Biochemist: An arginine on one of the target's helices faces both aromatic and acidic side chains of the binder. What are the two proteins?

Structural biologist: The target is a LysR family transcriptional regulator from Vibrio anguillarum, possibly a single domain of it, and the binder is a nanobody. All structures and binding effects here are predictions and may be mistaken.

Biochemist: The target sequence is: MNLRSIDLNLLTILEKLLIHKHISQAAQVLNMSQPAVSRALMRLREQFGDPLLVKVKNEYRLTVKGERLYSELEISLNTIRHMLVDDEFDPQQYSGVFTIGAWDFEMMM

The starting nanobody is: EVQLVESGGGLVQAGGSLRLSCAASGFTLSNFFVTWYRQAPGKEREWVAAISVNDVKYYADSVKGRFTISRDNSKNTVYLQMNSLKPEDTAVYYCNVEGVDGSGGYDDYWGQGTQVTVSS

The predicted pose of the binder on its target:
């Protein structure tokens, strides 16, 4: 698997699926329908060769591969988010309080 | 009405084979991601094998090379061929479907399960 063969928009959906471990909760956060998230999950399973999310007793859990992907994906997406914050810098907002960094970005809002 | 029925379980000696069936009625099984799970006494339910709508097949490491999942769309059925069975394969086996028309996510359709017992 290489980067060109992966639909990068699906990675943001994957992140929310791995955080919330529920299609319905991921759909709420993503402002997507449950069928759309379910279809995205099926495509992600094909791209990574693993079910990623499975049911254990009365709760959903990550597979072993899902756990590994979550730890790596969190780092990678945060790096990409940092790149996007730098590209969207607005000098007009600079005259006020200015906070730099991905974690401080939420506080600007 | 929508149903999934697992069958084909039984008692088998170690090294033997069984073929499980997951037959669907009330919907077209080929439109869904189908996963076989198993649960041994005192253990958590774990996934075993899965087949996508595009016939892409997935296997847990513990069964890879021994189990084969397949689909027969003419019979609306998914199969799990289990070869070289071991005592640790003893469990109740379940199939589950996920799809775009599911009303509660990916655990909407479960059967009652079929018991597989592997004696040493």
């Amino acid at each position: 698997m290489n980067l060109r063969s992966i639909d990068l928009n699906l990675l943001t959906i994957l992140e929310k699926l791995l955080i919330h471990k529920h299609i319905s909760q991921a759909a709420q956060v993503l402002n997507m329908s449950q069928p759309a998230v379910s279809r995205a999950l099926m495509r992600l399973r094909e791209q990574f060769g693993d079910p990623l999310l499975v049911k254990v007793k009365n709760e959903y859990r990550l597979t072993v591969k899902g756990e590994r992907l979550y730890s790596e994906l969190e780092i990678s997406l945060n790096t990409i988010r940092h790149m996007l914050v730098d590209d969207e810098f607005d000098p007009q907002q600079y005259s006020g309080v200015f906070t730099i960094g991905a974690w401080d970005f939420e506080m600007m809002m | 009405e929508v149903q999934l029925v697992e069958s084909g379980g039984g008692l088998v000696q170690a090294g033997g084979s069984l073929r499980l069936s997951c037959a669907a009625s009330g919907f077209t099984l080929s439109n869904f991601f189908v996963t076989w799970y198993r649960q041994a006494p005192g253990k958590e339910r774990e996934w075993v094998a899965a087949i996508s709508v595009n016939d892409v097949k997935y296997y847990a490491d513990s069964v890879k090379g021994r189990f084969t999942i397949s689909r027969d769309n003419s019979k609306n059925t998914v199969y799990l061929q289990m070869n070289s069975l071991k005592p640790e394969d003893t469990a109740v086996y379940y199939c589950n479907v996920e799809g775009v028309d599911g009303s509660g996510g990916y655990d909407d359709y479960w059967g009652q399960g079929t018991q597989v017992t592997v004696s040493s």

Numbering runs sequentially along each chain, with no antibody scheme. How do they meet?

Structural biologist: That arginine, R45, pairs with the binder's E98 and packs against its F33 and Y58. The nanobody's framework also takes part, with Y37 and W47 against target V54, and E44 paired with target R61.

Biochemist: Does Y106H, in CDR3, make binding tighter or looser?

Structural biologist: Neither, as predicted, so the starting sequence remains the working design. The tyrosine packs against target I23, whereas the histidine only grazes target Q34. That packing seems to contribute little in this setting.

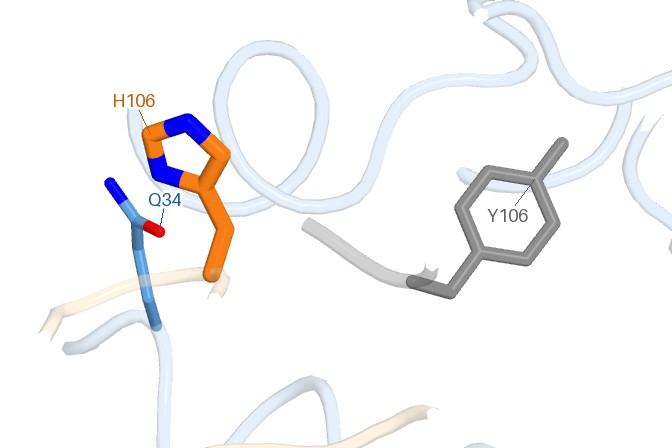
Y106H near target Q34, with the old side chain gray, the new one orange and target residues blue. These views use one predicted model apiece and draw its polar contacts as dashes; the text follows the consensus of the predictions, so the two can differ.

Biochemist: What does F33N, in CDR1, do to target engagement?

Structural biologist: It probably weakens it greatly. The phenylalanine lies against target M42 and R45, and with asparagine no reliable bound arrangement emerges. A small polar amide presumably cannot replace a broad ring against methionine and the hydrocarbon stem of arginine.

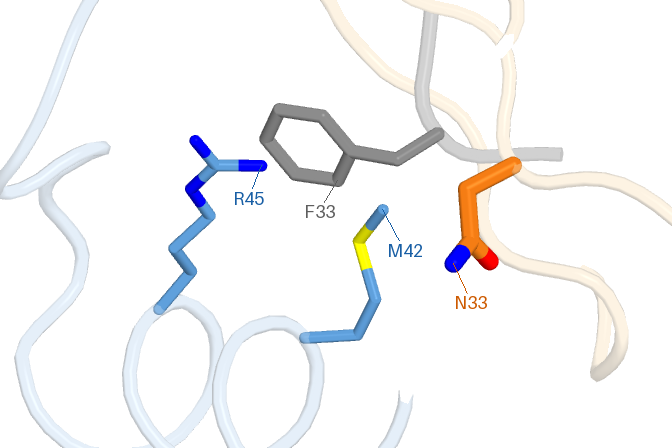
F33N with target M42 and R45.

Biochemist: Is G105N, in CDR3, worth pursuing?

Structural biologist: Yes, it is predicted to bind better and becomes the working design. The glycine has no consistent contact, and the asparagine merely brushes target P35, but the binder's neighboring Y106 gains packing on target S38. Replacing a flexible glycine may help position the loop.

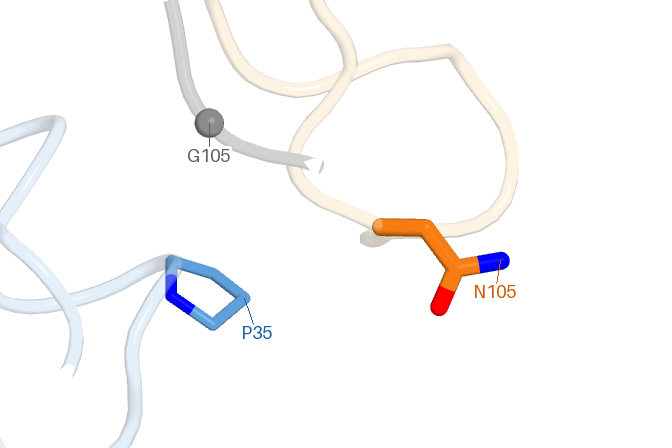
G105N near target P35.

Biochemist: Imagine the working design with N54Q in CDR2. How does its affinity compare?

Structural biologist: The expected affinity is lower. The asparagine hydrogen-bonds to target E46 and packs against it, while glutamine keeps only the packing. The binder's D108 also loses contact with target K55. The longer side chain may be an awkward fit.

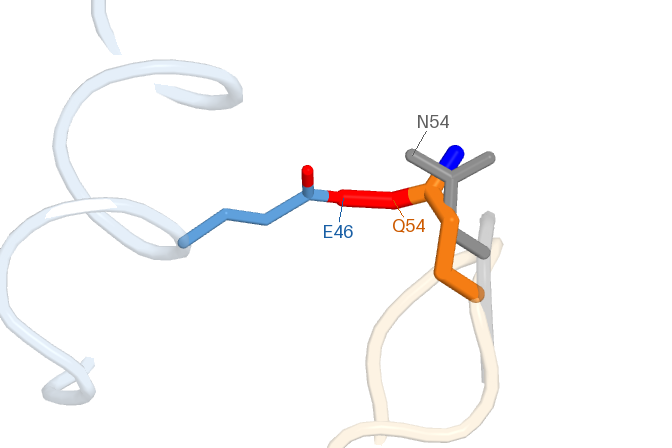
N54Q with target E46.

Biochemist: Does V56I, also in CDR2, gain or lose affinity?

Structural biologist: Predicted affinity is conserved, so valine stays. Both side chains rest against target E46. The binder's W47 gains packing on target T63, while its Y58 loses a hydrogen bond to the backbone of target R45. The extra carbon brings no apparent net benefit.

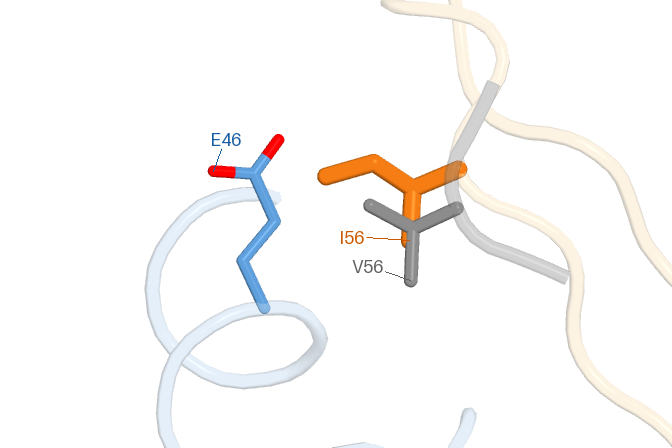
V56I with target E46.

Biochemist: With E98D in CDR3, is binding tighter or looser?

Structural biologist: Looser, in the model. Aspartate preserves the salt bridge to target R45 and the contacts with target Y60, but gives up packing on M42. The binder's F33, Y106 and D108 lose their packing on target M42, S38 and K55, respectively. Holding the salt bridge with a shorter side chain may displace the surrounding interface.

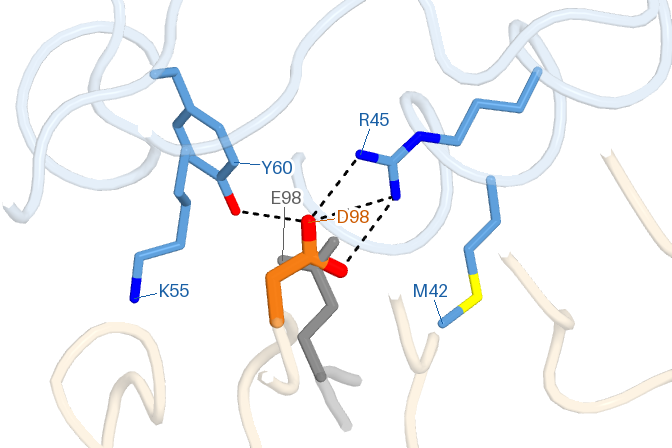
E98D with target M42, R45, K55 and Y60.

Biochemist: What do you predict for Y58F, in CDR2?

Structural biologist: Much stronger engagement, and the working design now carries G105N+Y58F. The tyrosine hydrogen-bonds to the target backbone at R45 and E46. Phenylalanine gives that up but still covers R45, G49, D50 and P51, and adds packing on E46. The binder's S52 also gains packing on E46, though its E98 loses the hydrogen bond to target Y60. Perhaps the hydroxyl constrains the fit or is costly to bury, but the contacts alone hardly explain so large a gain.

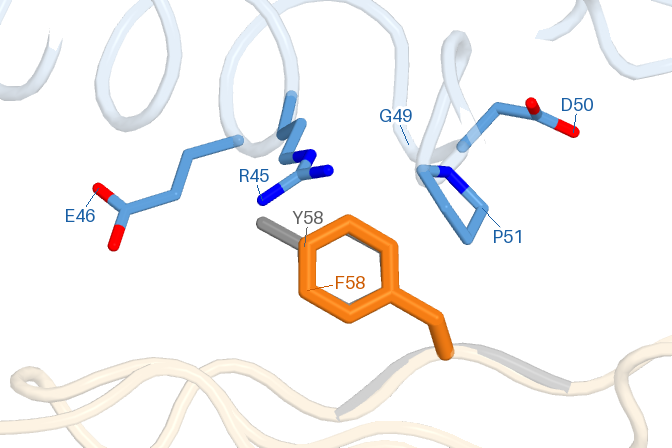
Y58F with target R45, E46, G49, D50 and P51.

Biochemist: Is Y106H worth pursuing on this background?

Structural biologist: Yes, predicted binding improves, and it joins the working design. Like the tyrosine here, histidine packs on target I23 and S38 and hydrogen-bonds through its backbone to Q34. It adds hydrogen bonds to target S38 and Y60, and the binder's E98 regains its bond to Y60. A compact ring that can donate and accept seems to suit this polar spot. Since the same substitution is neutral in the starting design, its value evidently depends on G105N, Y58F or both.

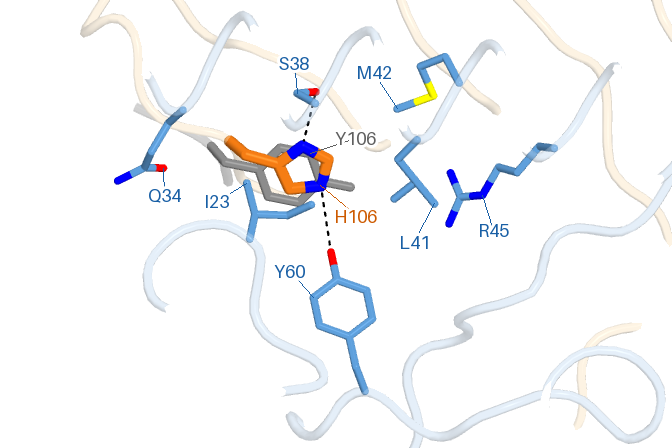
Y106H with target I23, Q34, S38 and Y60 among the surrounding residues.

Biochemist: Suppose the only change is F33I. Where does affinity stand?

Structural biologist: Far lower, by prediction. The phenylalanine now touches target P51 as well as M42 and R45, while the isoleucine variant has no dependable docking. Hydrophobicity alone appears insufficient, and the ring's flat shape and reach probably matter.

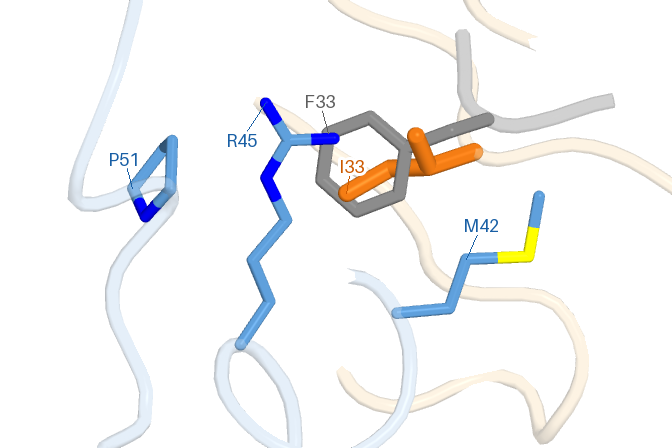
F33I with target M42, R45 and P51.

Biochemist: Does F58S gain or lose affinity?

Structural biologist: Neither, as modelled, and phenylalanine stays. The ring's broad packing gives way to faint contact with target G49, D50 and P51, while the binder's N54 gains a backbone hydrogen bond to target E46. That may compensate in part, but the contacts do not really explain why losing the ring costs so little.

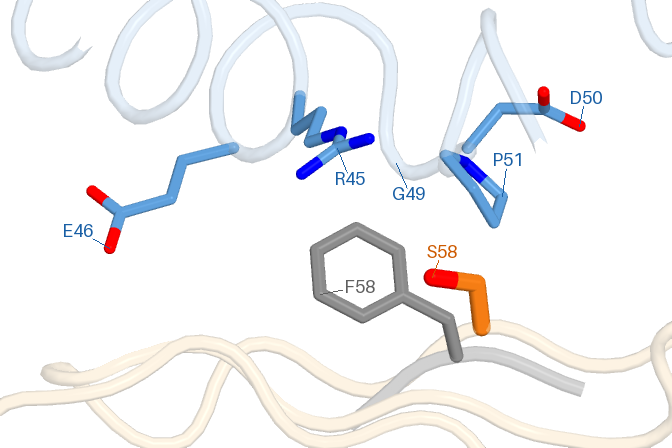
F58S with target R45, E46, G49, D50 and P51.

Biochemist: Does N105L bind more tightly or more loosely?

Structural biologist: More loosely, the prediction says. The asparagine now just skims target Q34, and leucine makes no stable contact. The binder's H106 loses its packing on target I23 and its hydrogen bonds to Q34 and S38. As with G105N, this position seems to act through its neighbor, perhaps because asparagine favors a loop shape that glycine and leucine support less well.

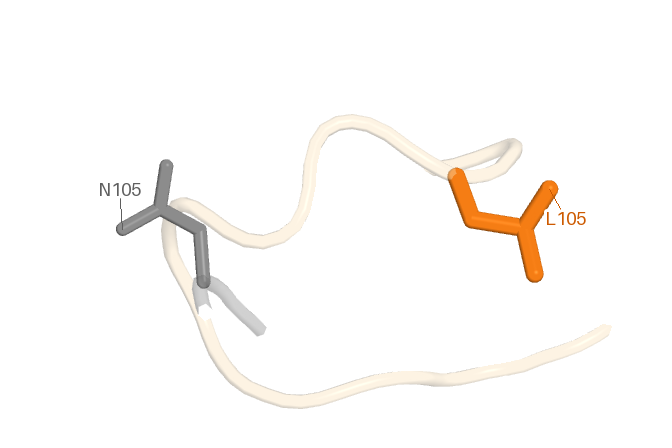
N105L, with no target residue near enough to be drawn.

Biochemist: What is the consequence of F33Y for engagement?

Structural biologist: It is probably weaker. Tyrosine retains the packing on target M42 and R45 but loses P51, and the binder's F58 loses contact with target D50. Keeping the ring is less damaging than asparagine or isoleucine, yet the hydroxyl gains no hydrogen bond to the target and may nudge the ring out of place.

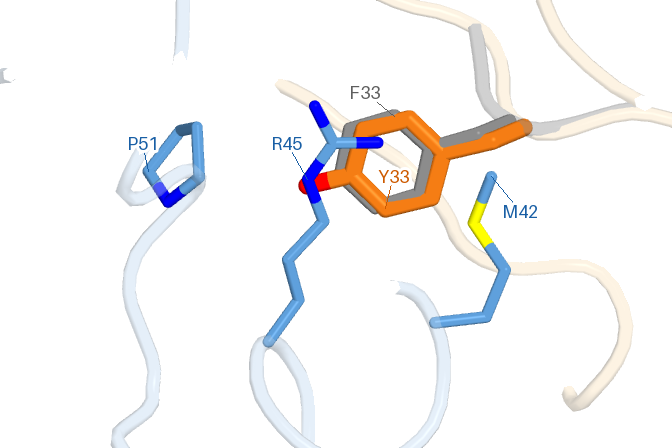
F33Y with target M42, R45 and P51.

Biochemist: Is G99F, in CDR3, worth taking forward?

Structural biologist: Not for binding, which is predicted to be about unchanged. The glycine lightly touches target S38 and M42, while phenylalanine finds no lasting contact, although the binder's N105 gains a hydrogen bond to target Q34. A large ring seems to add nothing without a surface to rest on.

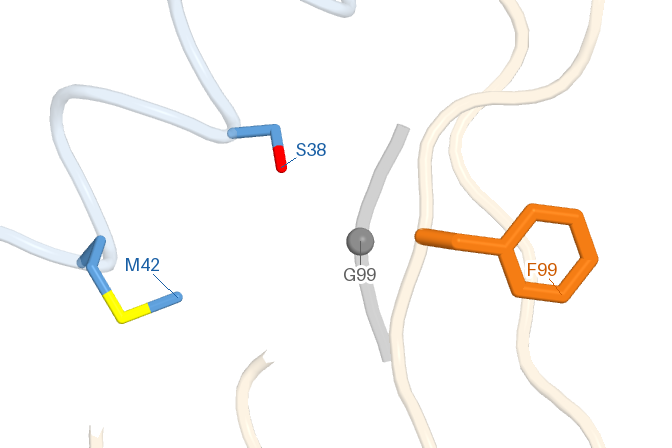
G99F with target S38 and M42.

Biochemist: Picture E98D in the present working design. How does affinity compare?

Structural biologist: It is again expected to be lower. The salt bridge to target R45 survives, but this time the hydrogen bond and packing with Y60 go. The binder's V100 loses target P35, and its H106 loses I23 and the backbone bond to Q34. New contacts, from binder V53 to target M42 and from binder D107 to target K55 and Y60, apparently do not make up for that. On both backgrounds, length seems to matter alongside charge.

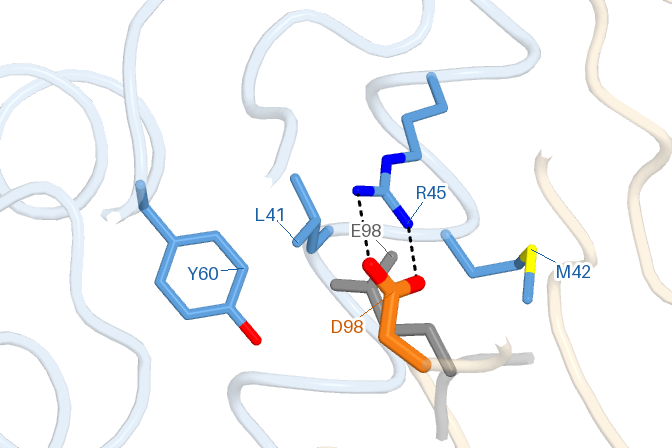
E98D with target L41, M42, R45 and Y60.

Biochemist: Is affinity gained or lost with E98W?

Structural biologist: The predicted loss is large, and no trustworthy bound structure emerges. Tryptophan cannot reproduce the glutamate's salt bridge to target R45, and its bulk probably crowds the space beside target Y60.

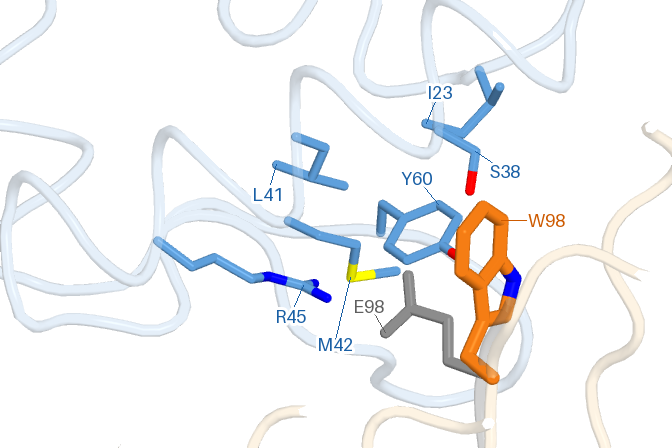
E98W laid onto the earlier design's pose, with target M42, R45 and Y60 among the residues drawn.

Biochemist: Does S52D, in CDR2, tighten or loosen binding?

Structural biologist: It loosens predicted binding considerably. The serine hydrogen-bonds to target E46. Aspartate packs on target M42 and E46, but replaces that bond with a negative charge close to the glutamate's own, so repulsion is the likely cause. The binder's F33 also loses packing on target P51, and its N54 on E46.

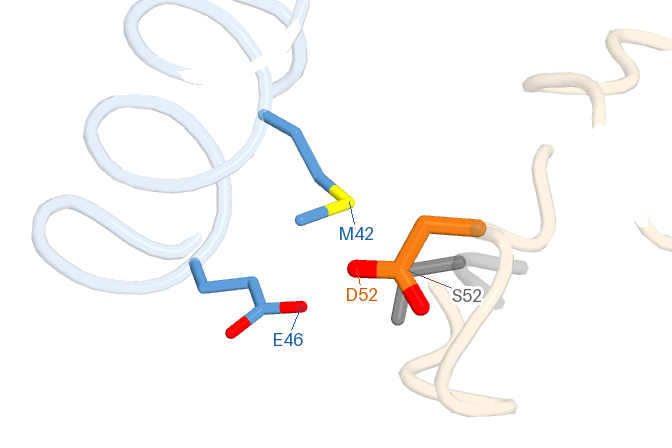
S52D with target M42 and E46.

Biochemist: What would F58V do to engagement?

Structural biologist: Probably weaken it. Valine keeps target G49 and P51 but loses R45, E46 and D50. The binder's Y37 loses packing on target K55, and its H106 the backbone bond to target Q34. Since serine is tolerated, smaller size cannot be the whole explanation. Valine's branching may shift the binder in a way serine does not.

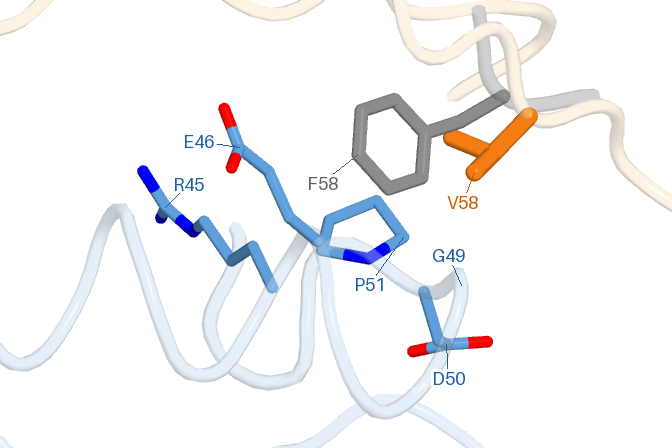
F58V with target R45, E46, G49, D50 and P51.

Biochemist: Is N54A worth pursuing?

Structural biologist: Not for binding, since the prediction is about level, and asparagine stays. Alanine gives up the hydrogen bond to target E46 and scarcely reaches that residue. The bond therefore looks dispensable, which suggests that N54Q suffers from its extra length more than from the lost bond.

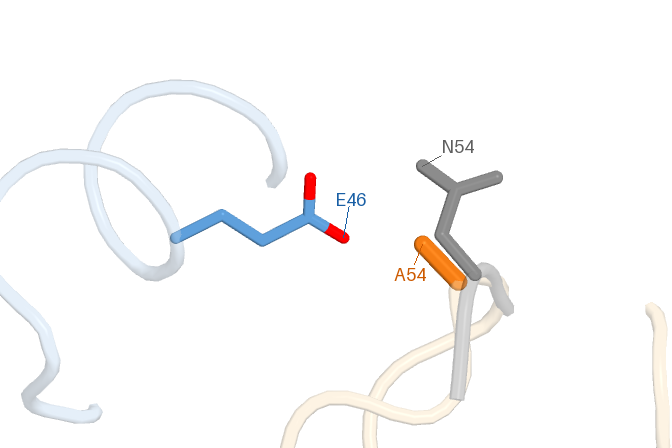
N54A with target E46.

Biochemist: Which design comes out best overall?

Structural biologist: The one with Y58F+G105N+Y106H. It is predicted to bind far better than the start, and its interface is modelled with confidence. Its sequence is: EVQLVESGGGLVQAGGSLRLSCAASGFTLSNFFVTWYRQAPGKEREWVAAISVNDVKFYADSVKGRFTISRDNSKNTVYLQMNSLKPEDTAVYYCNVEGVDGSGNHDDYWGQGTQVTVSS

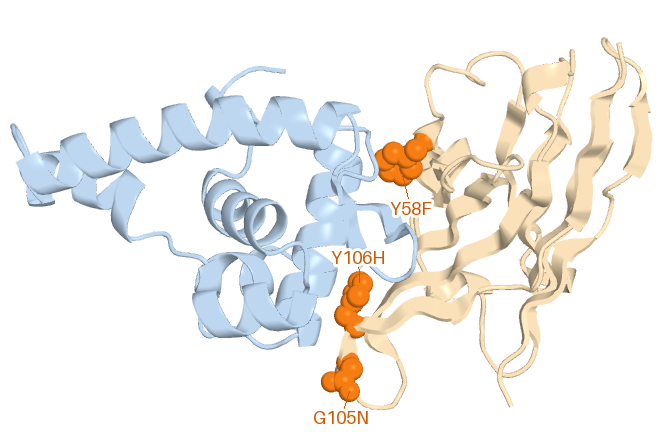
The final complex, with the target pale blue, the binder pale orange and the side chains that differ from the start as orange spheres.

Biochemist: So what does this target want from a binder?

Structural biologist: The predictions favor a phenylalanine at binder position 33, against target M42, R45 and P51, and a glutamate at 98, long enough to engage both R45 and Y60. Beside target E46, they favor serine at 52, a small neutral hydrogen-bond donor, and either asparagine or alanine at 54. At 58, phenylalanine does much better than tyrosine, though serine is comparable. In CDR3, they favor asparagine at 105 with histidine at 106, which bonds to target Q34, S38 and Y60.

The binder's Y37, E44, W47, D108 and W110 supply aromatic packing and salt bridges around the target's strands, but no variant tests them. The predictions argue against an acid at 52 facing target E46, glutamine at 54, valine at 58, leucine at 105, a shorter or bulky replacement for the binder's E98, and removing or hydroxylating the ring of its F33.